# Swapping side chains in a nanobody against TcaA

The target is TcaA, a teicoplanin resistance associated membrane protein of Staphylococcus aureus.

Target sequence: MKNKLIEFFAGYSLANNAAFNQSDFDFVSSYIKKGSSFYDDVKKRVSKGSLMMISSPQIIDAEKHGDKITATVRLINENGKQVDKEYELEQGSQDRLQLIKTSEK

Starting nanobody (VHH), numbered sequentially along the chain: EVQLVESGGGVVQPGGSLRLSCVASRISFLASQMAWYRQTPGNQRDWLATINTSGSRLYADSVKGRFTVSRDNAKNTVYLQMNSLRPEDTALYYCRDGNFFYWGQGTLVTVSS

Here is the predicted structure of the unmutated complex.
Amino acid sequence: MKNKLIEFFAGYSLANNAAFNQSDFDFVSSYIKKGSSFYDDVKKRVSKGSLMMISSPQIIDAEKHGDKITATVRLINENGKQVDKEYELEQGSQDRLQLIKTSEK
Amino acid sequence: EVQLVESGGGVVQPGGSLRLSCVASRISFLASQMAWYRQTPGNQRDWLATINTSGSRLYADSVKGRFTVSRDNAKNTVYLQMNSLRPEDTALYYCRDGNFFYWGQGTLVTVSS
Repeated sequence: MKNKLIEFFAGYSLANNAAFNQSDFDFVSSYIKKGSSFYDDVKKRVSKGSLMMISSPQIIDAEKHGDKITATVRLINENGKQVDKEYELEQGSQDRLQLIKTSEK
Repeated sequence: EVQLVESGGGVVQPGGSLRLSCVASRISFLASQMAWYRQTPGNQRDWLATINTSGSRLYADSVKGRFTVSRDNAKNTVYLQMNSLRPEDTALYYCRDGNFFYWGQGTLVTVSS
């Protein structure tokens, strides 16, 4: 579980930052479940240029509840500030992980 | 189940070129952002290049200008053209969709004089 989350957030952080830096949501779209509010929020933020950046993600804690995973991730945001964010992920077919929700802790 | 098959690796001299291929099966390739990685013994896999579903590309600084990623959606294939190869490019090369947790066997690239 933890190794999959480490790989996921490494890939997600790179994809997220590319989406904002290049104004192209399609860099990150596959990491987020289509139909979730987070999907629409990130798409809107990218289109508006409302930066949301992720550097140095570190998995602090993770719990699985059926098909859902809650992960606490420590990261450096677009302002250079260390924050802890809580992410909900859904495990879909073929062990794919997709984000569905985030909140600041 | 998902398969990722990398090929095209080999032994080349410094300054040489290689083209790697990765055939992906049993995934929704048209909906997949594909990426190339490489790994040396004892180290984590390093990201090299990404090509998204609309064909936009992103490169790690270490390969920018030397490597080009491309895709052929009709063949479910992603490519990595590697030019001006250096000894430090010696590694096992992998492709993957970044939120997909299967790795193929990889294809070995050796750059030596």

Nothing here is measured: every structure and every effect on binding is a computed prediction.

## CDR3 and the target's R96 region

Q: In the starting nanobody, our first parent, T50 rests on target F27, D97 forms a salt bridge with target R96, and F100 lies against target Q94 and R96. Is the effect of T50S+D97F+F100Y on predicted affinity positive, negative, or null?

A: Negative. The variant has no reliable modelled pose, so no particular swap can be blamed.

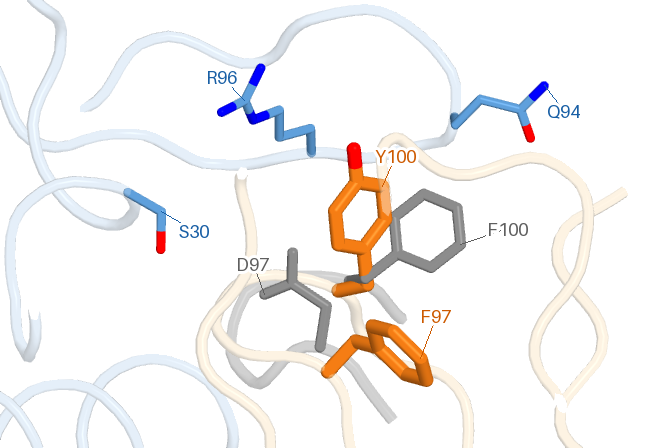
F100Y and D97F near target S30, Q94 and R96, with old side chains gray, new ones orange and target residues blue. Each close-up shows one of several predicted models, with close polar atoms joined by dashes; the text goes by what most predictions agree on, which may be fewer bonds.

Q: The nanobody's own R96 pairs with target E7. Its N99 touches target F8 and Y31 and hydrogen-bonds to target R96 and the S30 and L97 backbones. After R96N+N99D, how well is it expected to bind?

A: Far less well, and its placement is uncertain. Aspartate cannot donate side-chain hydrogen bonds as asparagine does, which may matter alongside the lost positive charge.

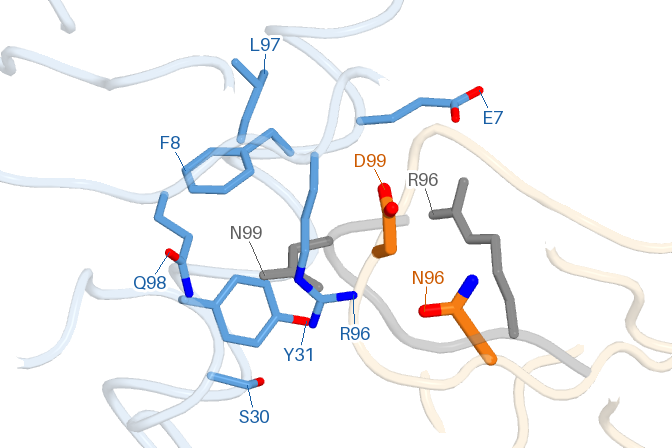
N99D and R96N among target E7, F8, S30, Y31 and R96.

Q: Tell me whether N99I+F100R, replacing that hydrogen-bonding asparagine and the ring beside target Q94 and R96, affects binding.

A: It seems to: predicted binding weakens greatly, with no dependable pose. Isoleucine has no polar group to replace the amide, a possible cause.

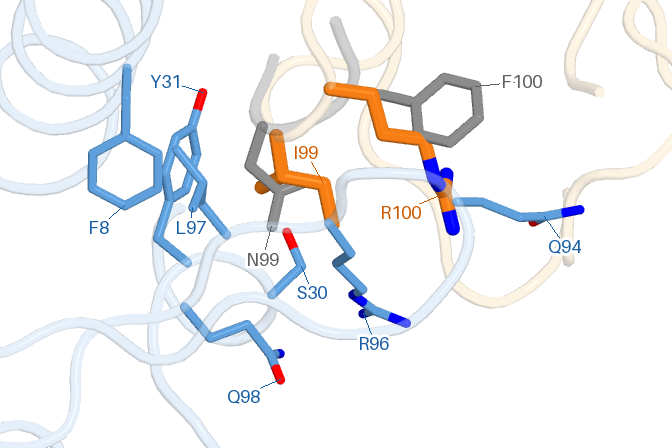
N99I and F100R with target Y31, Q94, R96 and L97.

## The CDR2 and CDR3 contact patches

Q: Nanobody N52 hydrogen-bonds to target D24 and touches D26 and F27, R57 grazes target Q22 and F27, and F100 leans on target Q94 and R96. Is N52T+R57T+F100R tolerated without loss of affinity?

A: Yes, predicted affinity is about unchanged, and the parent stays. T52 bonds to target D26 instead, and T57 remains peripheral. R100 hydrogen-bonds to target Q94 but nears the like charge of target R96, so gains and costs may cancel. This points toward N99I in the previous variant's drop.

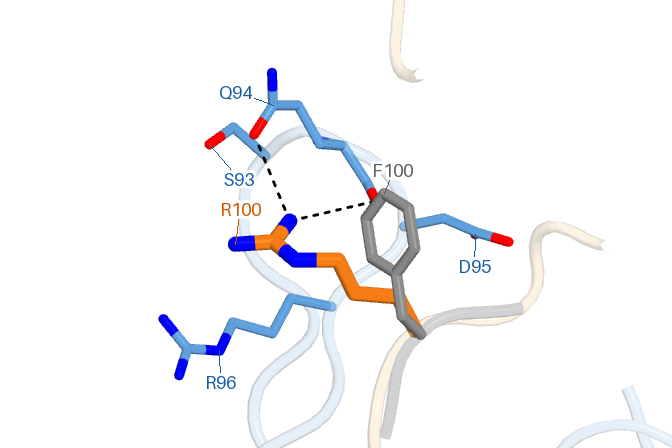
F100R beside target S93, Q94, D95 and R96.

Q: Nanobody S56 hydrogen-bonds to target D24 and touches F27, while N99 sits among target F8, S30, Y31 and L97. Could S56W+N99Y boost affinity?

A: No, it is predicted to reduce binding sharply. No trustworthy pose emerges, and either large ring may crowd a site that held a small polar residue.

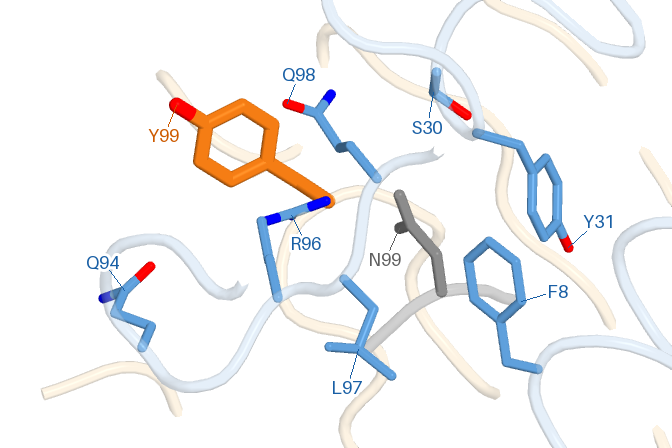
N99Y, laid onto the parent's pose, near target F8, S30, Y31 and L97.

Q: Nanobody T53 only brushes target D26, and D97 pairs with target R96. Where does T53L+D97S land relative to the parent?

A: Below it in predicted binding. The pose is too uncertain for contacts to explain why.

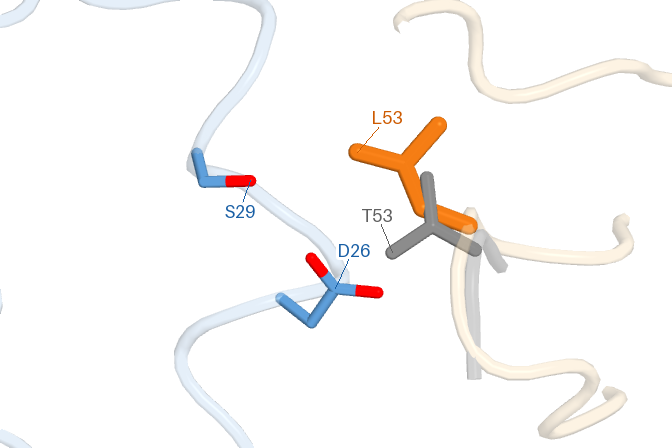
T53L near target D26 and S29.

Q: Nanobody R57 skims target Q22 and F27, D97 pairs with target R96, and F101 lies against target K4, E7, F8 and L97. Is the predicted effect of R57F+D97P+F101L positive, negative, or null?

A: Strongly positive, and this variant becomes the parent. L101 touches target Q91, D95, R96 and L97, and its backbone hydrogen-bonds to target K4 and the D95 backbone. F57 and P97 make little contact, so the old salt bridge is dispensable here. Leucine may let CDR3 settle closer while proline stiffens it, though neither is tested alone.

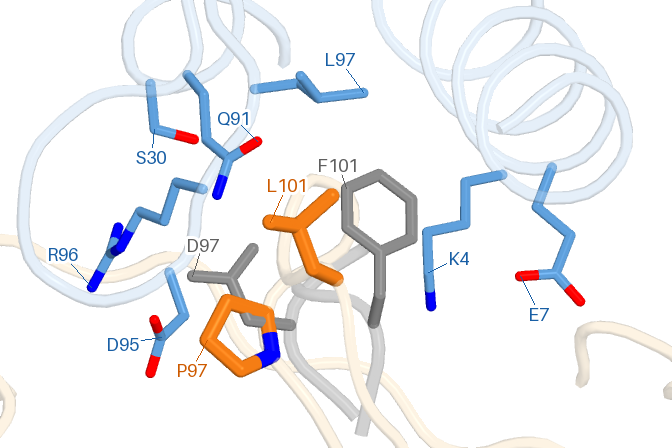
F101L and D97P with target K4, Q91, D95, R96 and L97.

Q: Nanobody T53 and S54 hardly reach target D26, and S54 also grazes target D24. After T53P+S54K, how well is the nanobody expected to bind?

A: Better than before, and both swaps are carried forward. P53 nestles against target D26, K54 forms a salt bridge with it, and the F57 backbone now bonds to target Q22. A positive charge plausibly suits this acidic patch.

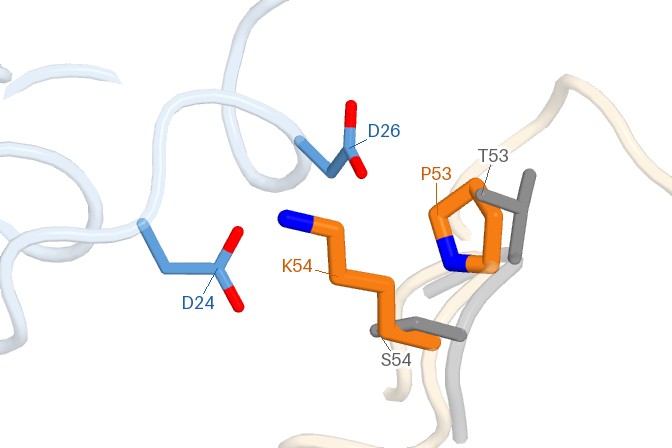
S54K and T53P beside target D24 and D26.

## CDR1, CDR3 and the surface around target Y31

Q: Nanobody S32 brushes target S30 and R96. L101 touches target K4, Q91, D95 and L97, bonding through its backbone to K4 and D95. Tell me whether S32D+L101F affects binding.

A: It seems to: predicted binding weakens. D32 gains a salt bridge with target R96, while F101 keeps the same neighbours but loses the bond to target K4. The ring may fit less well than leucine.

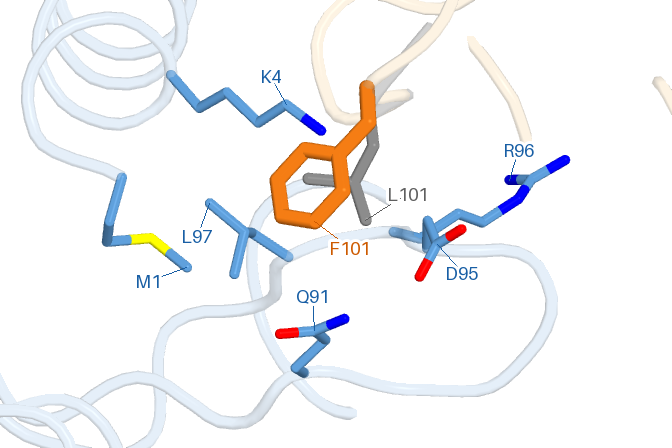
L101F among target K4, Q91, D95 and L97.

Q: Nanobody Q33 rests on target Y31, and nanobody R96 pairs with target E7. Is Q33Y+R96K tolerated without loss of affinity?

A: No, much predicted affinity is lost. Y33 reaches target A15 and hydrogen-bonds to target Y31, but K96 holds no lasting contact. Tyrosine may be too bulky, or lysine a poor stand-in for arginine despite the shared charge.

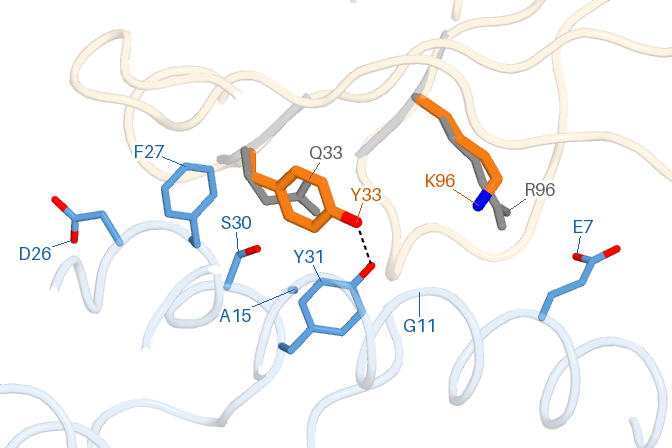
Q33Y and R96K near target E7, A15 and Y31.

Q: Nanobody N99 hydrogen-bonds to the target's S30 and L97 backbones, F100 touches target D95, and L101 lies between target K4 and L97. Could N99E+F100R+L101F boost affinity?

A: No, binding is expected to fall steeply. E99 bonds to target S30 but keeps only its main-chain link to L97. R100 approaches target R96, and F101 again loses the bond to target K4. Losing the amide probably adds to the ring's cost.

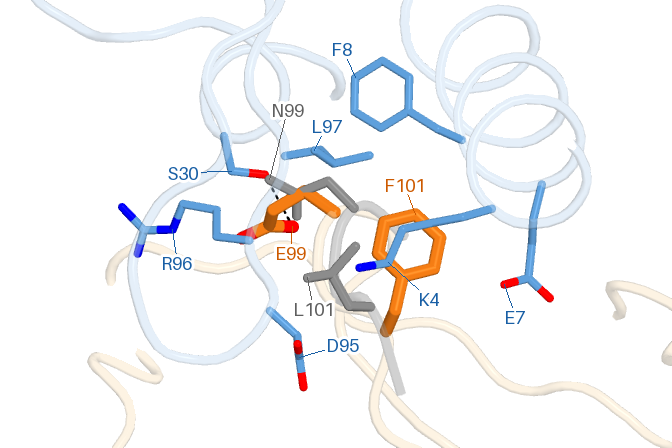
N99E and L101F with target K4, F8, S30 and L97.

Q: Nanobody L58 touches target L14, G98 grazes target Y31, and L101 makes backbone bonds to target K4 and D95. Where does L58V+G98D+L101V land relative to the parent?

A: Far below it in predicted binding. V58 meets target A18 and F27, and D98 hydrogen-bonds to target Y31, but V101 loses those backbone bonds. Valine may be too short, or the loop may need glycine's flexibility.

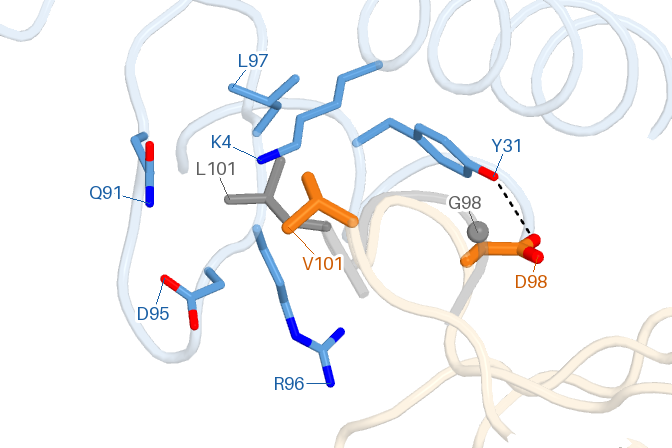
L101V and G98D near target K4, Y31, D95 and L97.

Q: Nanobody S32 skims target S30 and R96, S56 bonds to target D24, and N99 grips the target's S30 and L97 backbones. Is the predicted effect of S32Y+S56V+N99W positive, negative, or null?

A: Strongly negative, with no convincing pose. Tryptophan may not fit at 99, and valine cannot make serine's hydrogen bond.

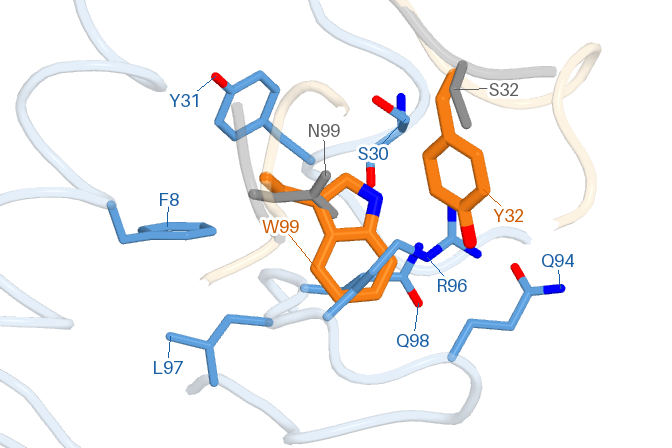
N99W and S32Y, laid onto the parent's pose, near target S30, Y31 and R96.

Q: Nanobody F57 bonds through its backbone to target Q22, N99 bonds to target S30 and L97, and F100 touches target D95. After F57T+N99H+F100R, how well is the nanobody expected to bind?

A: Far less well. T57 loses the bond to target Q22, and R100 gains one to the target S93 backbone. H99 keeps its main-chain link to target L97 but loses the side-chain bonds, suggesting that even a polar ring cannot mimic asparagine.

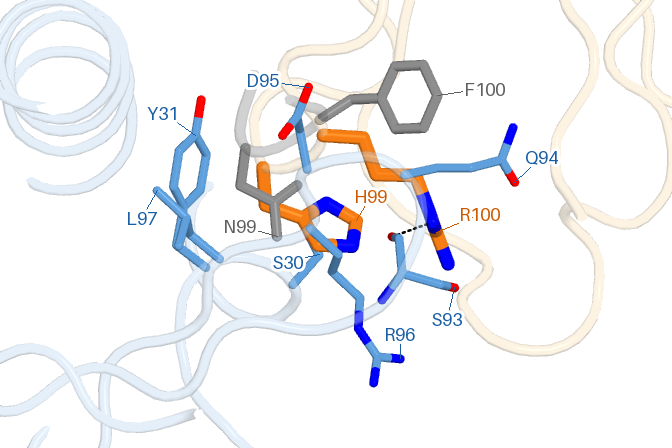
N99H and F100R with target S30, Y31, S93 and R96.

Q: Nanobody S32 grazes target S30 and R96, Q33 rests on target Y31, and F100 touches target D95. Tell me whether S32D+Q33T+F100R affects binding.

A: It seems to: predicted binding improves, making this the parent. T33 hydrogen-bonds to the target's D26 and F27 backbones and, through its own backbone, to target S30. R100 bonds to the target's S93 and Q94 backbones, while D32 makes little contact. These bonds may outweigh the loss of nanobody R96's salt bridge to target E7. Q33T is the only new swap, but the credit may be shared.

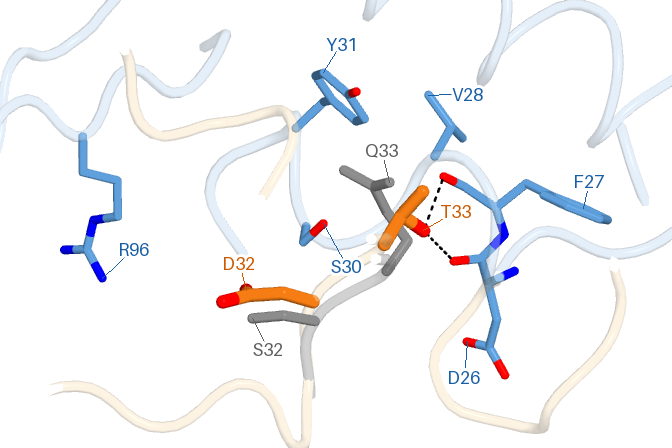
Q33T and S32D near target D26, F27, S30 and Y31.

## CDR2 and the target's D24 to F27 stretch

Q: Nanobody P53 rests on target D26, S56 bonds to target D24 and touches F27, and the F57 backbone bonds to target Q22. Is P53Y+S56N+F57L tolerated without loss of affinity?

A: No, predicted affinity drops heavily. N56 and L57 preserve the old contacts, and Y53 adds a hydrogen bond to target D26. The contacts do not explain the drop, though proline may have been shaping the loop.

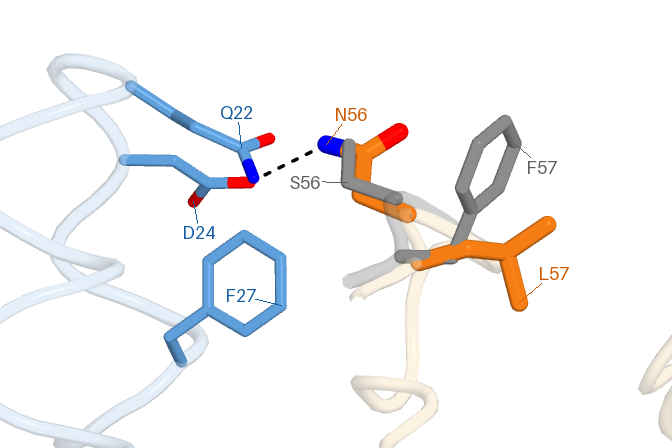
S56N and F57L beside target Q22, D24 and F27.

Q: Nanobody S56 meets target D24 and F27, and G98 brushes target F8 and Y31. Could S56H+G98P boost affinity?

A: No, a large reduction is predicted. H56 keeps serine's contacts and P98 presses on target Y31, but T33 loses its hold on target S30 and Y31. Proline may displace CDR1, a cost that the restored salt bridge to target E7 does not appear to offset.

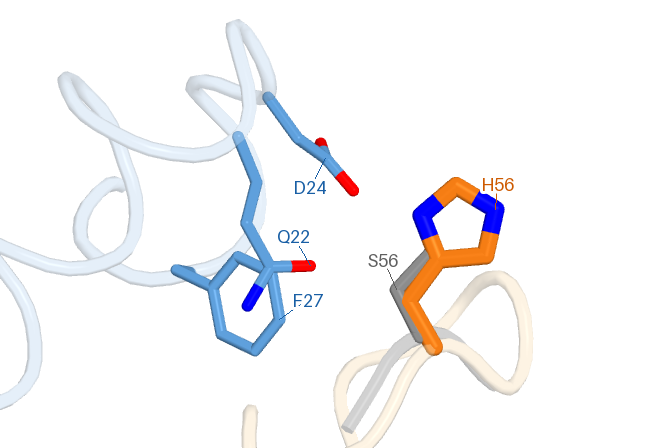
S56H near target Q22, D24 and F27.

Q: Nanobody S56 bonds to target D24, F57 to target Q22, and R100 to the target's S93 and Q94 backbones. Where does S56R+F57Y+R100M land relative to the parent?

A: About on par in predicted binding, so the parent stays. R56 forms a salt bridge with target D24, and Y57 keeps the backbone bond. M100 gives up arginine's hydrogen bonds but removes the like charge beside target R96, which now pairs with nanobody D32. These trades may balance.

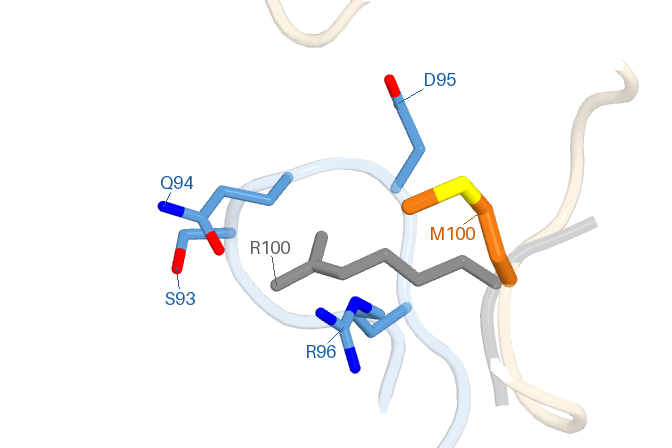
R100M beside target S93, Q94, D95 and R96.

Q: Nanobody D32 just reaches target S30, and P53 rests on target D26. Is the predicted effect of D32E+P53R positive, negative, or null?

A: Strongly negative. E32 remains marginal. R53 forms a salt bridge with target D26, yet T33 loses target S30 and Y31, and R100 loses its bond to target Q94. The new charge pair may come at the expense of the overall fit.

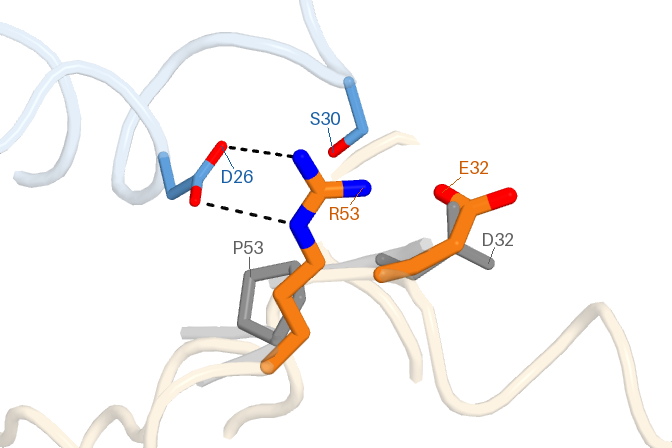
P53R and D32E near target D26 and S30.

## What the target asks of a binder

The best design carries S32D+Q33T+T53P+S54K+R57F+D97P+F100R+F101L. It has a confidently modelled interface and is predicted to bind far better than the start.

Final sequence: EVQLVESGGGVVQPGGSLRLSCVASRISFLADTMAWYRQTPGNQRDWLATINPKGSFLYADSVKGRFTVSRDNAKNTVYLQMNSLRPEDTALYYCRPGNRLYWGQGTLVTVSS

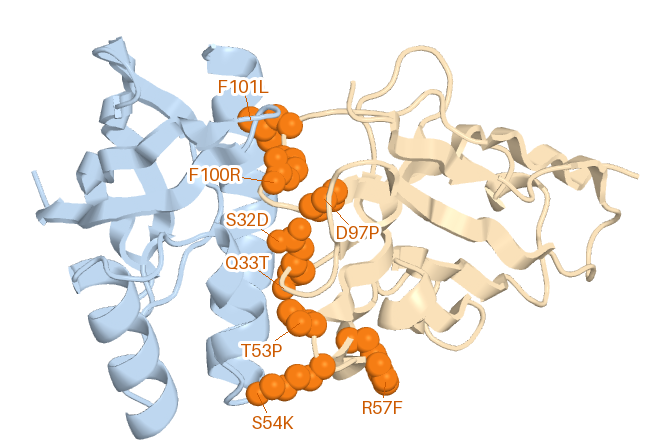
The final complex, with the target pale blue, the nanobody pale orange and side chains that differ from the start as orange spheres.

Because swaps always come in groups, each preference is an inference. In CDR3, the predictions favor asparagine at 99, bonding to the target backbone at S30 and L97; every variant replacing it fares far worse. They favor leucine at 101, against target K4, F8 and L97, with proline at 97 and glycine at 98. Nanobody R96 seems worth keeping, although its salt bridge is absent from the best design. Position 100 is more forgiving, accepting phenylalanine, arginine or methionine.

In CDR1, they favor a small hydrogen-bonding threonine at 33, facing target D26, F27, S30 and Y31. In CDR2, they favor proline at 53 and lysine at 54 against target D26, with N52 and S56 bonding to target D24 and flanking F27. Arginine is also tolerated at 56.

The predictions argue against aromatic rings at 33, 99 and 101, and against long or bulky side chains at 53. Above all, avoid chasing an extra salt bridge at the expense of a close fit to the target's backbone.